# Mutating an antibody Fv against a YdeI/OmpD-associated protein

Target, a bacterial YdeI/OmpD-associated family protein: MPGNVKAALAKRELMETFRARPDYQQNDYLKWIALAVGPAAKDKRLQQMLEELETGGLFKGEPWTPPTPVTRATSKP

Starting Fv, numbered sequentially along each chain: VH: QVQLVESGGVVVQPGGSLRLSCAASGFTFGNYAMHWVRQAPGKGLEWVSLIRPGVGKAHYSDSVKGRFTISRDNSKNSLYLQMNSLRTEDTALYYCAKLEMRRFPKEPDEAWGQGTLVTVSS VL: QSVLTQPPSASGTPGQRVTISCSGSSANIGSSAVNWYQHLPGTAPKLLIYSNDKRPSGVPDRFSGSKSGTSASLAISGLQSEDEADYYCAATDTSRRVVFGGGTKLTVL

Predicted structure:
Amino acid sequence: MPGNVKAALAKRELMETFRARPDYQQNDYLKWIALAVGPAAKDKRLQQMLEELETGGLFKGEPWTPPTPVTRATSKP
Amino acid sequence: QVQLVESGGVVVQPGGSLRLSCAASGFTFGNYAMHWVRQAPGKGLEWVSLIRPGVGKAHYSDSVKGRFTISRDNSKNSLYLQMNSLRTEDTALYYCAKLEMRRFPKEPDEAWGQGTLVTVSS
Amino acid sequence: QSVLTQPPSASGTPGQRVTISCSGSSANIGSSAVNWYQHLPGTAPKLLIYSNDKRPSGVPDRFSGSKSGTSASLAISGLQSEDEADYYCAATDTSRRVVFGGGTKLTVL
Repeated sequence: MPGNVKAALAKRELMETFRARPDYQQNDYLKWIALAVGPAAKDKRLQQMLEELETGGLFKGEPWTPPTPVTRATSKP
Repeated sequence: QVQLVESGGVVVQPGGSLRLSCAASGFTFGNYAMHWVRQAPGKGLEWVSLIRPGVGKAHYSDSVKGRFTISRDNSKNSLYLQMNSLRTEDTALYYCAKLEMRRFPKEPDEAWGQGTLVTVSS
Repeated sequence: QSVLTQPPSASGTPGQRVTISCSGSSANIGSSAVNWYQHLPGTAPKLLIYSNDKRPSGVPDRFSGSKSGTSASLAISGLQSEDEADYYCAATDTSRRVVFGGGTKLTVL
């Protein structure tokens, strides 16, 4: 995880929220930010990720629903 | 269809307490930030509070911070606002809302309830 | 003393174009998306514009939004009598709070 991305997540207290996303989303967000050409484009993608984590319901602009919690049926109700 | 239905608005004396509820349906409630917004008689819209998805970090307007507590029960698809130390200026219609405040949504994901009236009167 | 400043009233005649301004700061409009709401008495607020300039499905294209720096504008072209309502701008601040404008009462003459 790049240091500026880690710092942004920590500043907004979103690190736990980021880590609660599926592994493919965590990896894809980081790759997507890194592949943006130039600092302004990288910052735009970073801000989009932060807003999607804050509000919920989206992944890179697309509707997203958490997986069914069947594997977590033993968790406290 | 997405629905938000508020309840619990009543007449209460200054210094009193009241808990508002919002029942949500038609979407995965726990996956979204949720808001309370109010409108006092003859005044504009005022944002009150939000609670984040999942574990529910909260943010408050300065006018209510320390007196109001937003909470959620994701298993019951319910949002709450505990209001303590009520003042006459808290008299308002209180809306439960799912707000679309992001810069880059593909489609807006927004919904409002019809509101519940709180009257704080001596 | 709303954080976002709107004119308290606006008016026009049917068919005219009316604009409603919303003035904020780098801590809100300058760093976030601006929404506009139409609010009719006795109903919930209706999202009119999101993400500065985008219309939800079902909002007529005579409504348009724009943002420049720390200010935003709602434009209504082809004004109609049913456009008589209260209009609010909204944004998020750097402390993650939502801020609304004070509202503009639009009268269609």

All structures and changes in binding here come from computation, not measurement.

## 1. Heavy-chain Pro105→Trp

Pro105, in CDR-H3, only grazes target Leu58. Does tryptophan undermine what the starting template does well?

Prediction: No, it keeps pace. Trp105 packs against Leu58, but heavy-chain Lys57 loses its salt bridge to target Glu13, perhaps offsetting the benefit. The template stays.

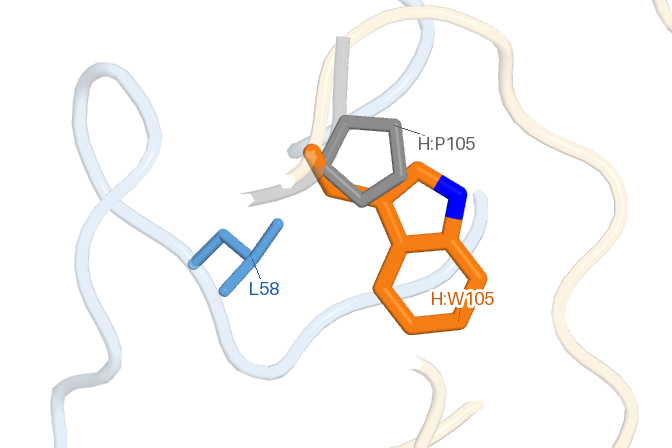
Heavy-chain Pro105→Trp beside Leu58, with the old side chain gray, the new one orange and the target blue. Throughout, dashed lines are the polar contacts of just the one model drawn; the text follows the consensus of the predictions, so the two can differ.

## 2. Heavy-chain Glu100→Ala

Glu100, in CDR-H3, has no lasting target contact. Is this mutant a gain, a loss or neutral for binding?

Prediction: A gain, and it becomes the template. Ala100 packs against target Thr55, to which heavy-chain Arg102 now hydrogen-bonds. Removing a negative charge probably also suits a surface bearing Glu51 and Glu54.

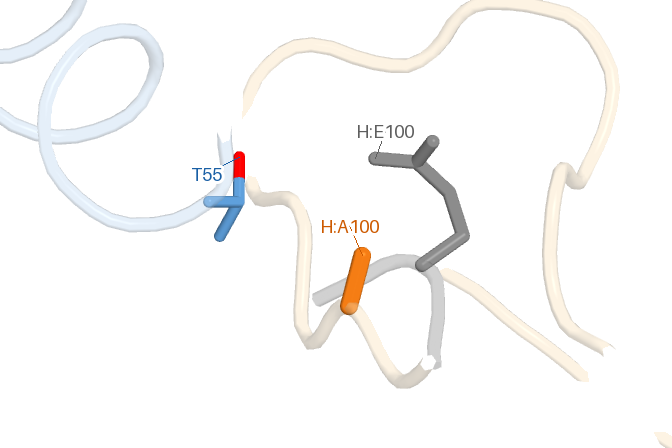
Heavy-chain Glu100→Ala with target Thr55.

## 3. Light-chain Arg96→Trp

Arg96, in CDR-L3, forms a salt bridge with target Glu54 and rests against the like-charged Arg12. Is tryptophan likely to hurt the interaction?

Prediction: Yes, it likely does. The ring lies against target Arg12, Leu50, Glu51 and Glu54, but wider packing apparently cannot replace the charge pair. Arg96 stays.

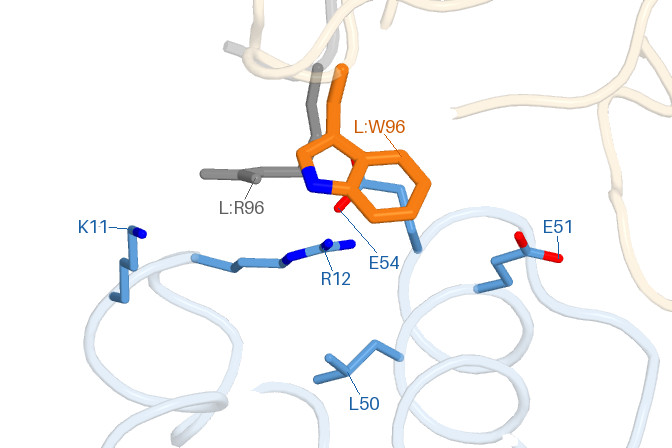
Light-chain Arg96→Trp with target Arg12, Leu50, Glu51 and Glu54.

## 4. Heavy-chain Asn31→Thr, Ala33→Gly and Phe104→Ile

In CDR-H1, Asn31 hydrogen-bonds to the backbone of target Gly57 and Trp64, and Ala33 sits against Thr55. Phe104, in CDR-H3, covers target Lys44, Gln47 and Gln48, and its backbone bonds to Glu51. Do these mutations undermine the template?

Prediction: Yes, they do, and all are dropped. Thr31 loses the Trp64 bond, Gly33 keeps only its backbone bond to Thr55, and Ile104 touches only Gln48. Any of these losses could be responsible.

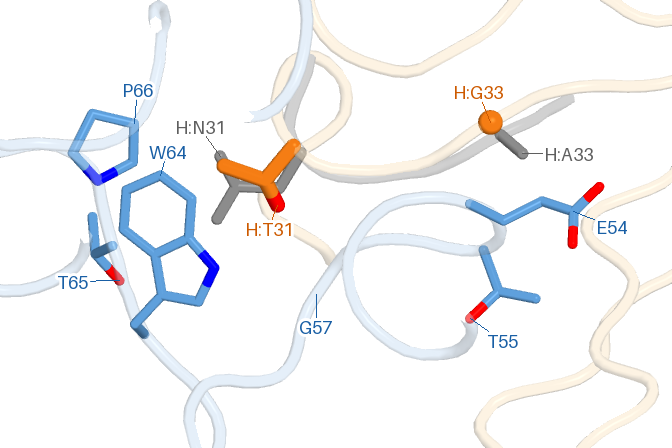
Heavy-chain Asn31→Thr and Ala33→Gly with target Thr55, Gly57, Trp64 and Pro66.

## 5. Heavy-chain Arg102→Gln

Arg102, in CDR-H3, packs against target Glu51 and Leu58 and hydrogen-bonds to Thr55 and the Gly56 backbone. Gain, loss or neutral?

Prediction: A large loss. Gln102 keeps the Gly56 bond and touches Thr55 and Leu58, but gives up Glu51 and the Thr55 bond. Heavy-chain Arg103 and Phe104 also lose target Gln47, so arginine's reach and charge may steady the whole loop.

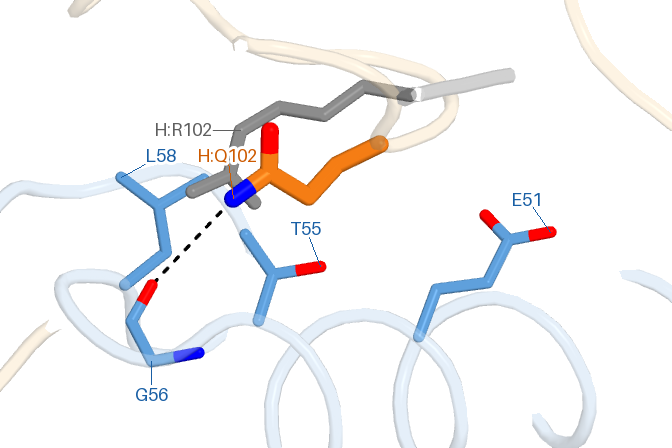
Heavy-chain Arg102→Gln with target Glu51, Thr55, Gly56 and Leu58.

## 6. Heavy-chain Lys106→Thr

Lys106, in CDR-H3, touches target Gly61 and forms a salt bridge with Glu62. Would threonine hurt the interaction?

Prediction: No, binding probably stays about the same. Thr106 trades those contacts for packing on target Leu58, which suggests the salt bridge is dispensable. The template keeps lysine.

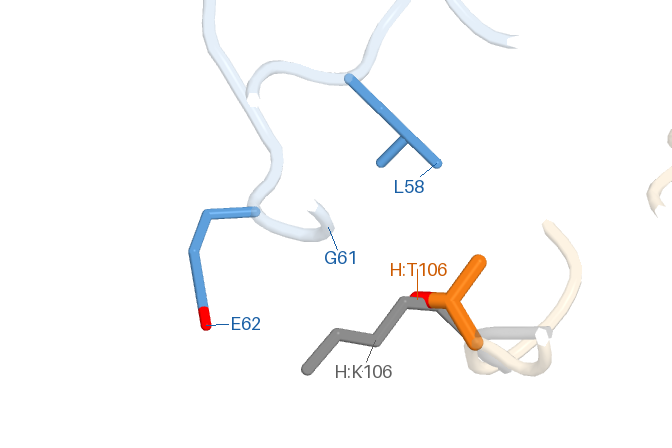
Heavy-chain Lys106→Thr with target Leu58, Gly61 and Glu62.

## 7. Light-chain Arg96→Ala

Arg96 pairs with target Glu54 while lying close to Arg12. Does alanine undermine the template?

Prediction: Yes, severely. Ala96 hardly reaches Glu54. Like tryptophan, it forfeits the salt bridge, but it offers almost no packing in return, which may explain the steeper fall.

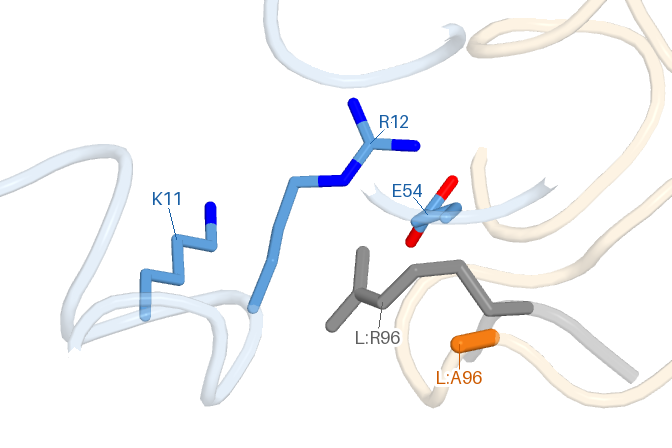
Light-chain Arg96→Ala with target Lys11, Arg12 and Glu54.

## 8. Heavy-chain Asn31→Trp

Asn31 bonds to the backbone of target Gly57 and Trp64 and packs against Trp64 and Pro66. Is tryptophan a gain, a loss or neutral?

Prediction: A loss. Trp31 packs against target Arg21, Gly57, Trp64 and Pro66 but makes neither hydrogen bond. This target loop seems to value a small polar partner over bulk.

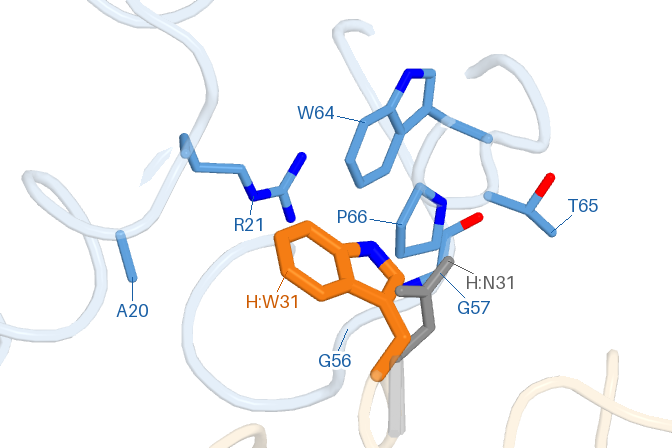
Heavy-chain Asn31→Trp with target Arg21, Gly57, Trp64 and Pro66.

## 9. Heavy-chain Arg103→Asn

Arg103, in CDR-H3, lies near target Arg12 and hydrogen-bonds to Gln47 and, through its backbone, to Glu51. Is asparagine likely to hurt?

Prediction: Yes, badly. Asn103 holds no stable contact. The bond from heavy-chain Arg102 to target Thr55 and the salt bridge from light-chain Arg96 to target Glu54 also disappear, suggesting that Arg103 helps seat its neighbours.

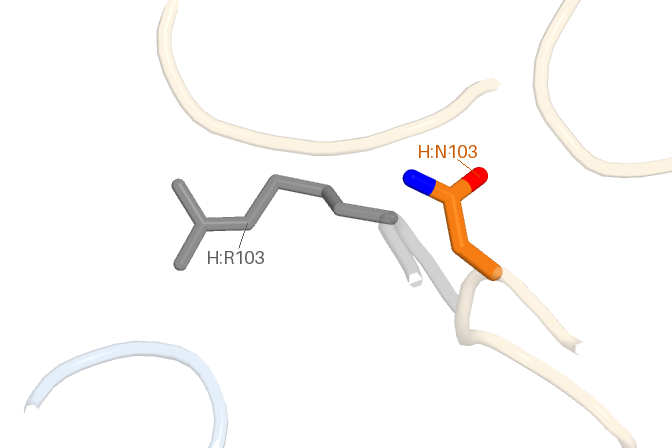
Heavy-chain Arg103→Asn, with the old binder overlaid on the new pose and no target residue near enough to draw.

## 10. Heavy-chain Phe104→Tyr

Phe104 rests on the target helix at Lys44, Gln47 and Gln48, with a backbone bond to Glu51. Does adding a hydroxyl undermine the template?

Prediction: Yes, greatly. Tyr104 retains only Gln48. The hydroxyl may not fit where the plain ring sits, displacing both ring and backbone.

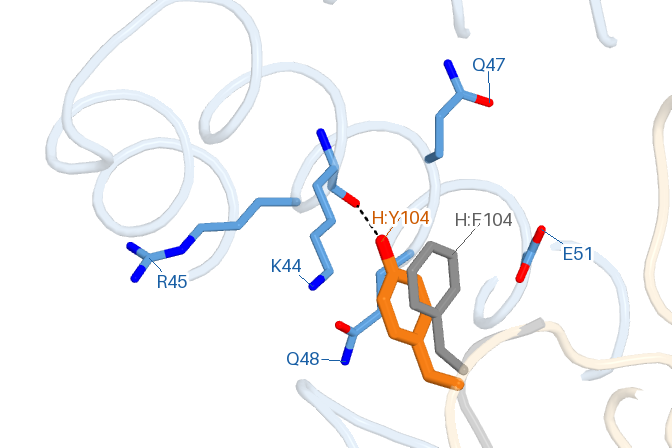
Heavy-chain Phe104→Tyr with target Lys44, Gln47, Gln48 and Glu51.

## 11. Heavy-chain Tyr32→Leu

Tyr32, in CDR-H1, lies over target Gly56 and Gly57. How does leucine rate: gain, loss or neutral?

Prediction: A loss. Leu32 reaches only Gly56, the pose shifts, and heavy-chain Lys106 loses its salt bridge to target Glu62. Glycines leave their backbone exposed, and a flat ring probably covers it better.

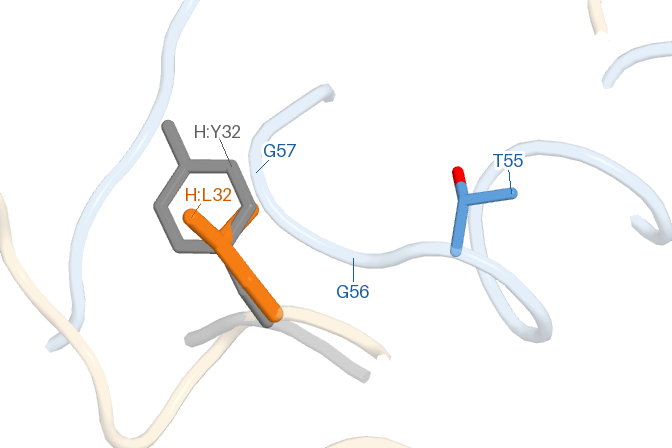
Heavy-chain Tyr32→Leu with target Thr55, Gly56 and Gly57.

## 12. Heavy-chain Lys106→Leu

Lys106 contacts target Gly61 and pairs with Glu62. Would leucine harm the interaction?

Prediction: Yes, it likely would. Leu106 packs against target Leu58 and Gly61, without the salt bridge. Threonine lost that bridge harmlessly, so the contacts do not explain the difference.

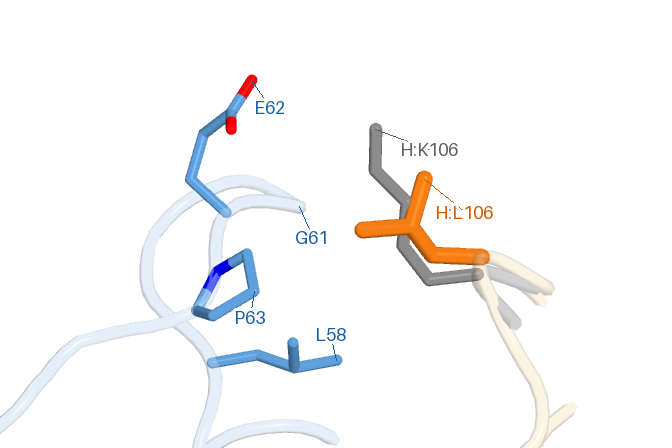
Heavy-chain Lys106→Leu with target Leu58, Gly61 and Glu62.

## 13. Heavy-chain Pro105→Ile

In the current template, Pro105 makes no consistent target contact. Does isoleucine undermine the design?

Prediction: No, it builds on it, giving a new template. Ile105 packs against target Leu58, although heavy-chain Arg102 and Arg103 lose their bonds to target Thr55 and Gln47. Tryptophan reached Leu58 without benefit in the earlier template, so a compact hydrophobic side chain may fit better.

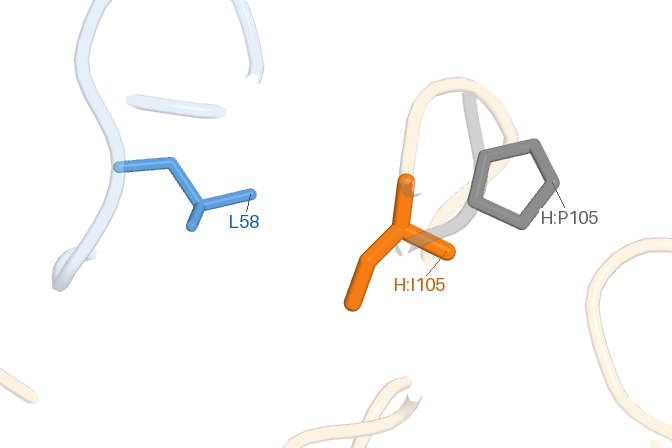
Heavy-chain Pro105→Ile with target Leu58.

## 14. Heavy-chain Arg102→Thr

Arg102 now packs against target Glu51, Thr55 and Leu58 and bonds to the Gly56 backbone. Is threonine a gain, a loss or neutral?

Prediction: A loss. Thr102 makes only a hydrogen bond to Glu51, while heavy-chain Phe104 loses target Gln47 and its own Glu51 bond. As with glutamine, a shorter, uncharged residue seems unable to span this site.

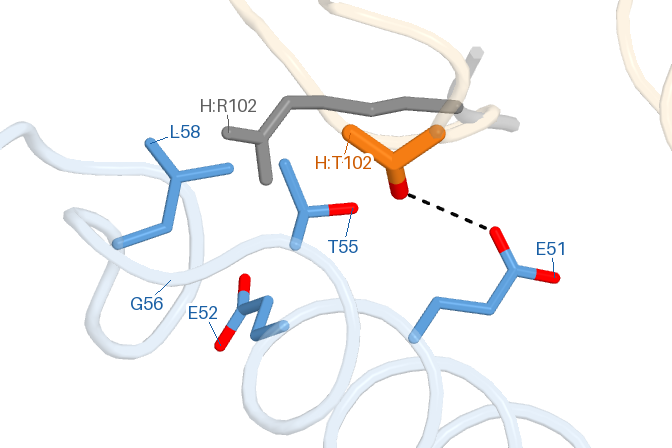
Heavy-chain Arg102→Thr with target Glu51, Thr55, Gly56 and Leu58.

## 15. Heavy-chain Arg52→Lys, Pro53→Ile and Glu107→Asn

In CDR-H2, Arg52 bonds to the backbone of target Arg12 and Glu13, packs on Leu14 and pairs with Glu54. Pro53 skims target Leu53 through Gly56, while Glu107, in CDR-H3, has no regular contact. Is this combination likely to hurt?

Prediction: Yes, badly, and it is discarded. Lys52 keeps only the Arg12 bond, Ile53 touches target Thr17, and Asn107 stays uninvolved. Losing arginine's branched bonding network is a plausible cause, but no mutant isolates it.

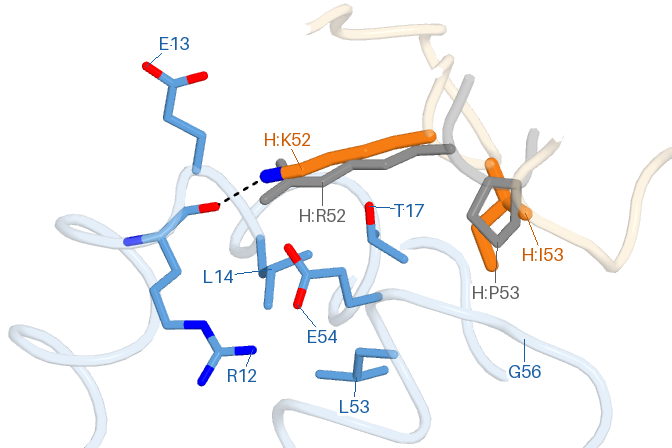
Heavy-chain Arg52→Lys and Pro53→Ile with target Arg12, Glu13, Leu14, Thr17 and Glu54.

## 16. Heavy-chain Ala33→Ile and Gly54→Val, light-chain Thr94→Ser

Ala33 packs against target Thr55 and shares a backbone bond with it. Neither Gly54 in CDR-H2 nor Thr94 in CDR-L3 keeps a target contact. Do these mutations undermine the template?

Prediction: No, they build on it, and all are carried forward. Ile33 preserves both Thr55 contacts, Val54 packs against target Thr17, and heavy-chain Val55 gains target Glu16. Ser94 remains out of contact. Added packing may help, though no single mutation can be credited.

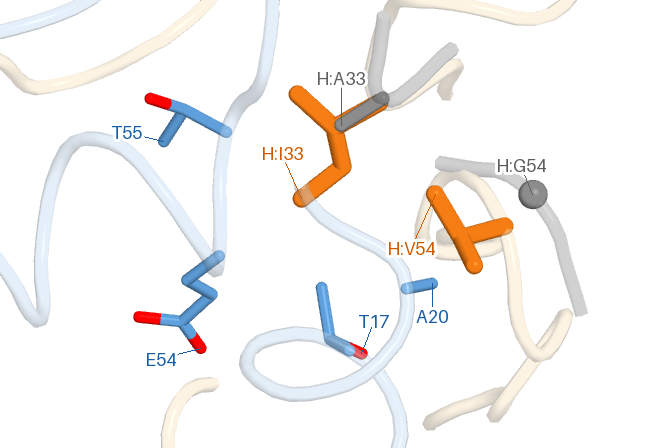
Heavy-chain Ala33→Ile and Gly54→Val with target Thr17, Ala20, Glu54 and Thr55.

## What the predictions favor

Mutant 16 is the best design, predicted to bind far better than the start, with a confidently modelled interface. It carries heavy-chain Ala33→Ile, Gly54→Val, Glu100→Ala and Pro105→Ile, plus light-chain Thr94→Ser.

Its sequence: VH: QVQLVESGGVVVQPGGSLRLSCAASGFTFGNYIMHWVRQAPGKGLEWVSLIRPVVGKAHYSDSVKGRFTISRDNSKNSLYLQMNSLRTEDTALYYCAKLAMRRFIKEPDEAWGQGTLVTVSS VL: QSVLTQPPSASGTPGQRVTISCSGSSANIGSSAVNWYQHLPGTAPKLLIYSNDKRPSGVPDRFSGSKSGTSASLAISGLQSEDEADYYCAATDSSRRVVFGGGTKLTVL

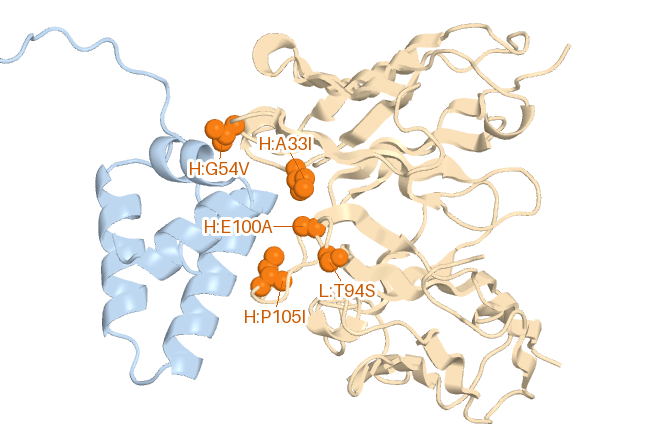
The final complex, with the target pale blue, the binder pale orange and side chains that differ from the start as orange spheres.

The predictions favor arginines around target Glu51 and Glu54: heavy-chain Arg102 and Arg103, light-chain Arg96 and, less certainly, heavy-chain Arg52. They favor heavy-chain Phe104 on the target's Lys44–Gln48 stretch, Tyr32 over the target's Gly56 and Gly57, and Asn31 bonding to the backbone of target Trp64.

Modest hydrophobic side chains appear to suit the remaining space: heavy-chain Ala100 by target Thr55 and Ile105 on target Leu58, with Ile33 and Val54 supported only as part of a group. In the heavy chain, avoid an acid at 100, tyrosine at 104 and leucine at 32 or 106. Avoid shortening the arginines, too, or trading hydrogen bonds and salt bridges for tryptophan's bulk.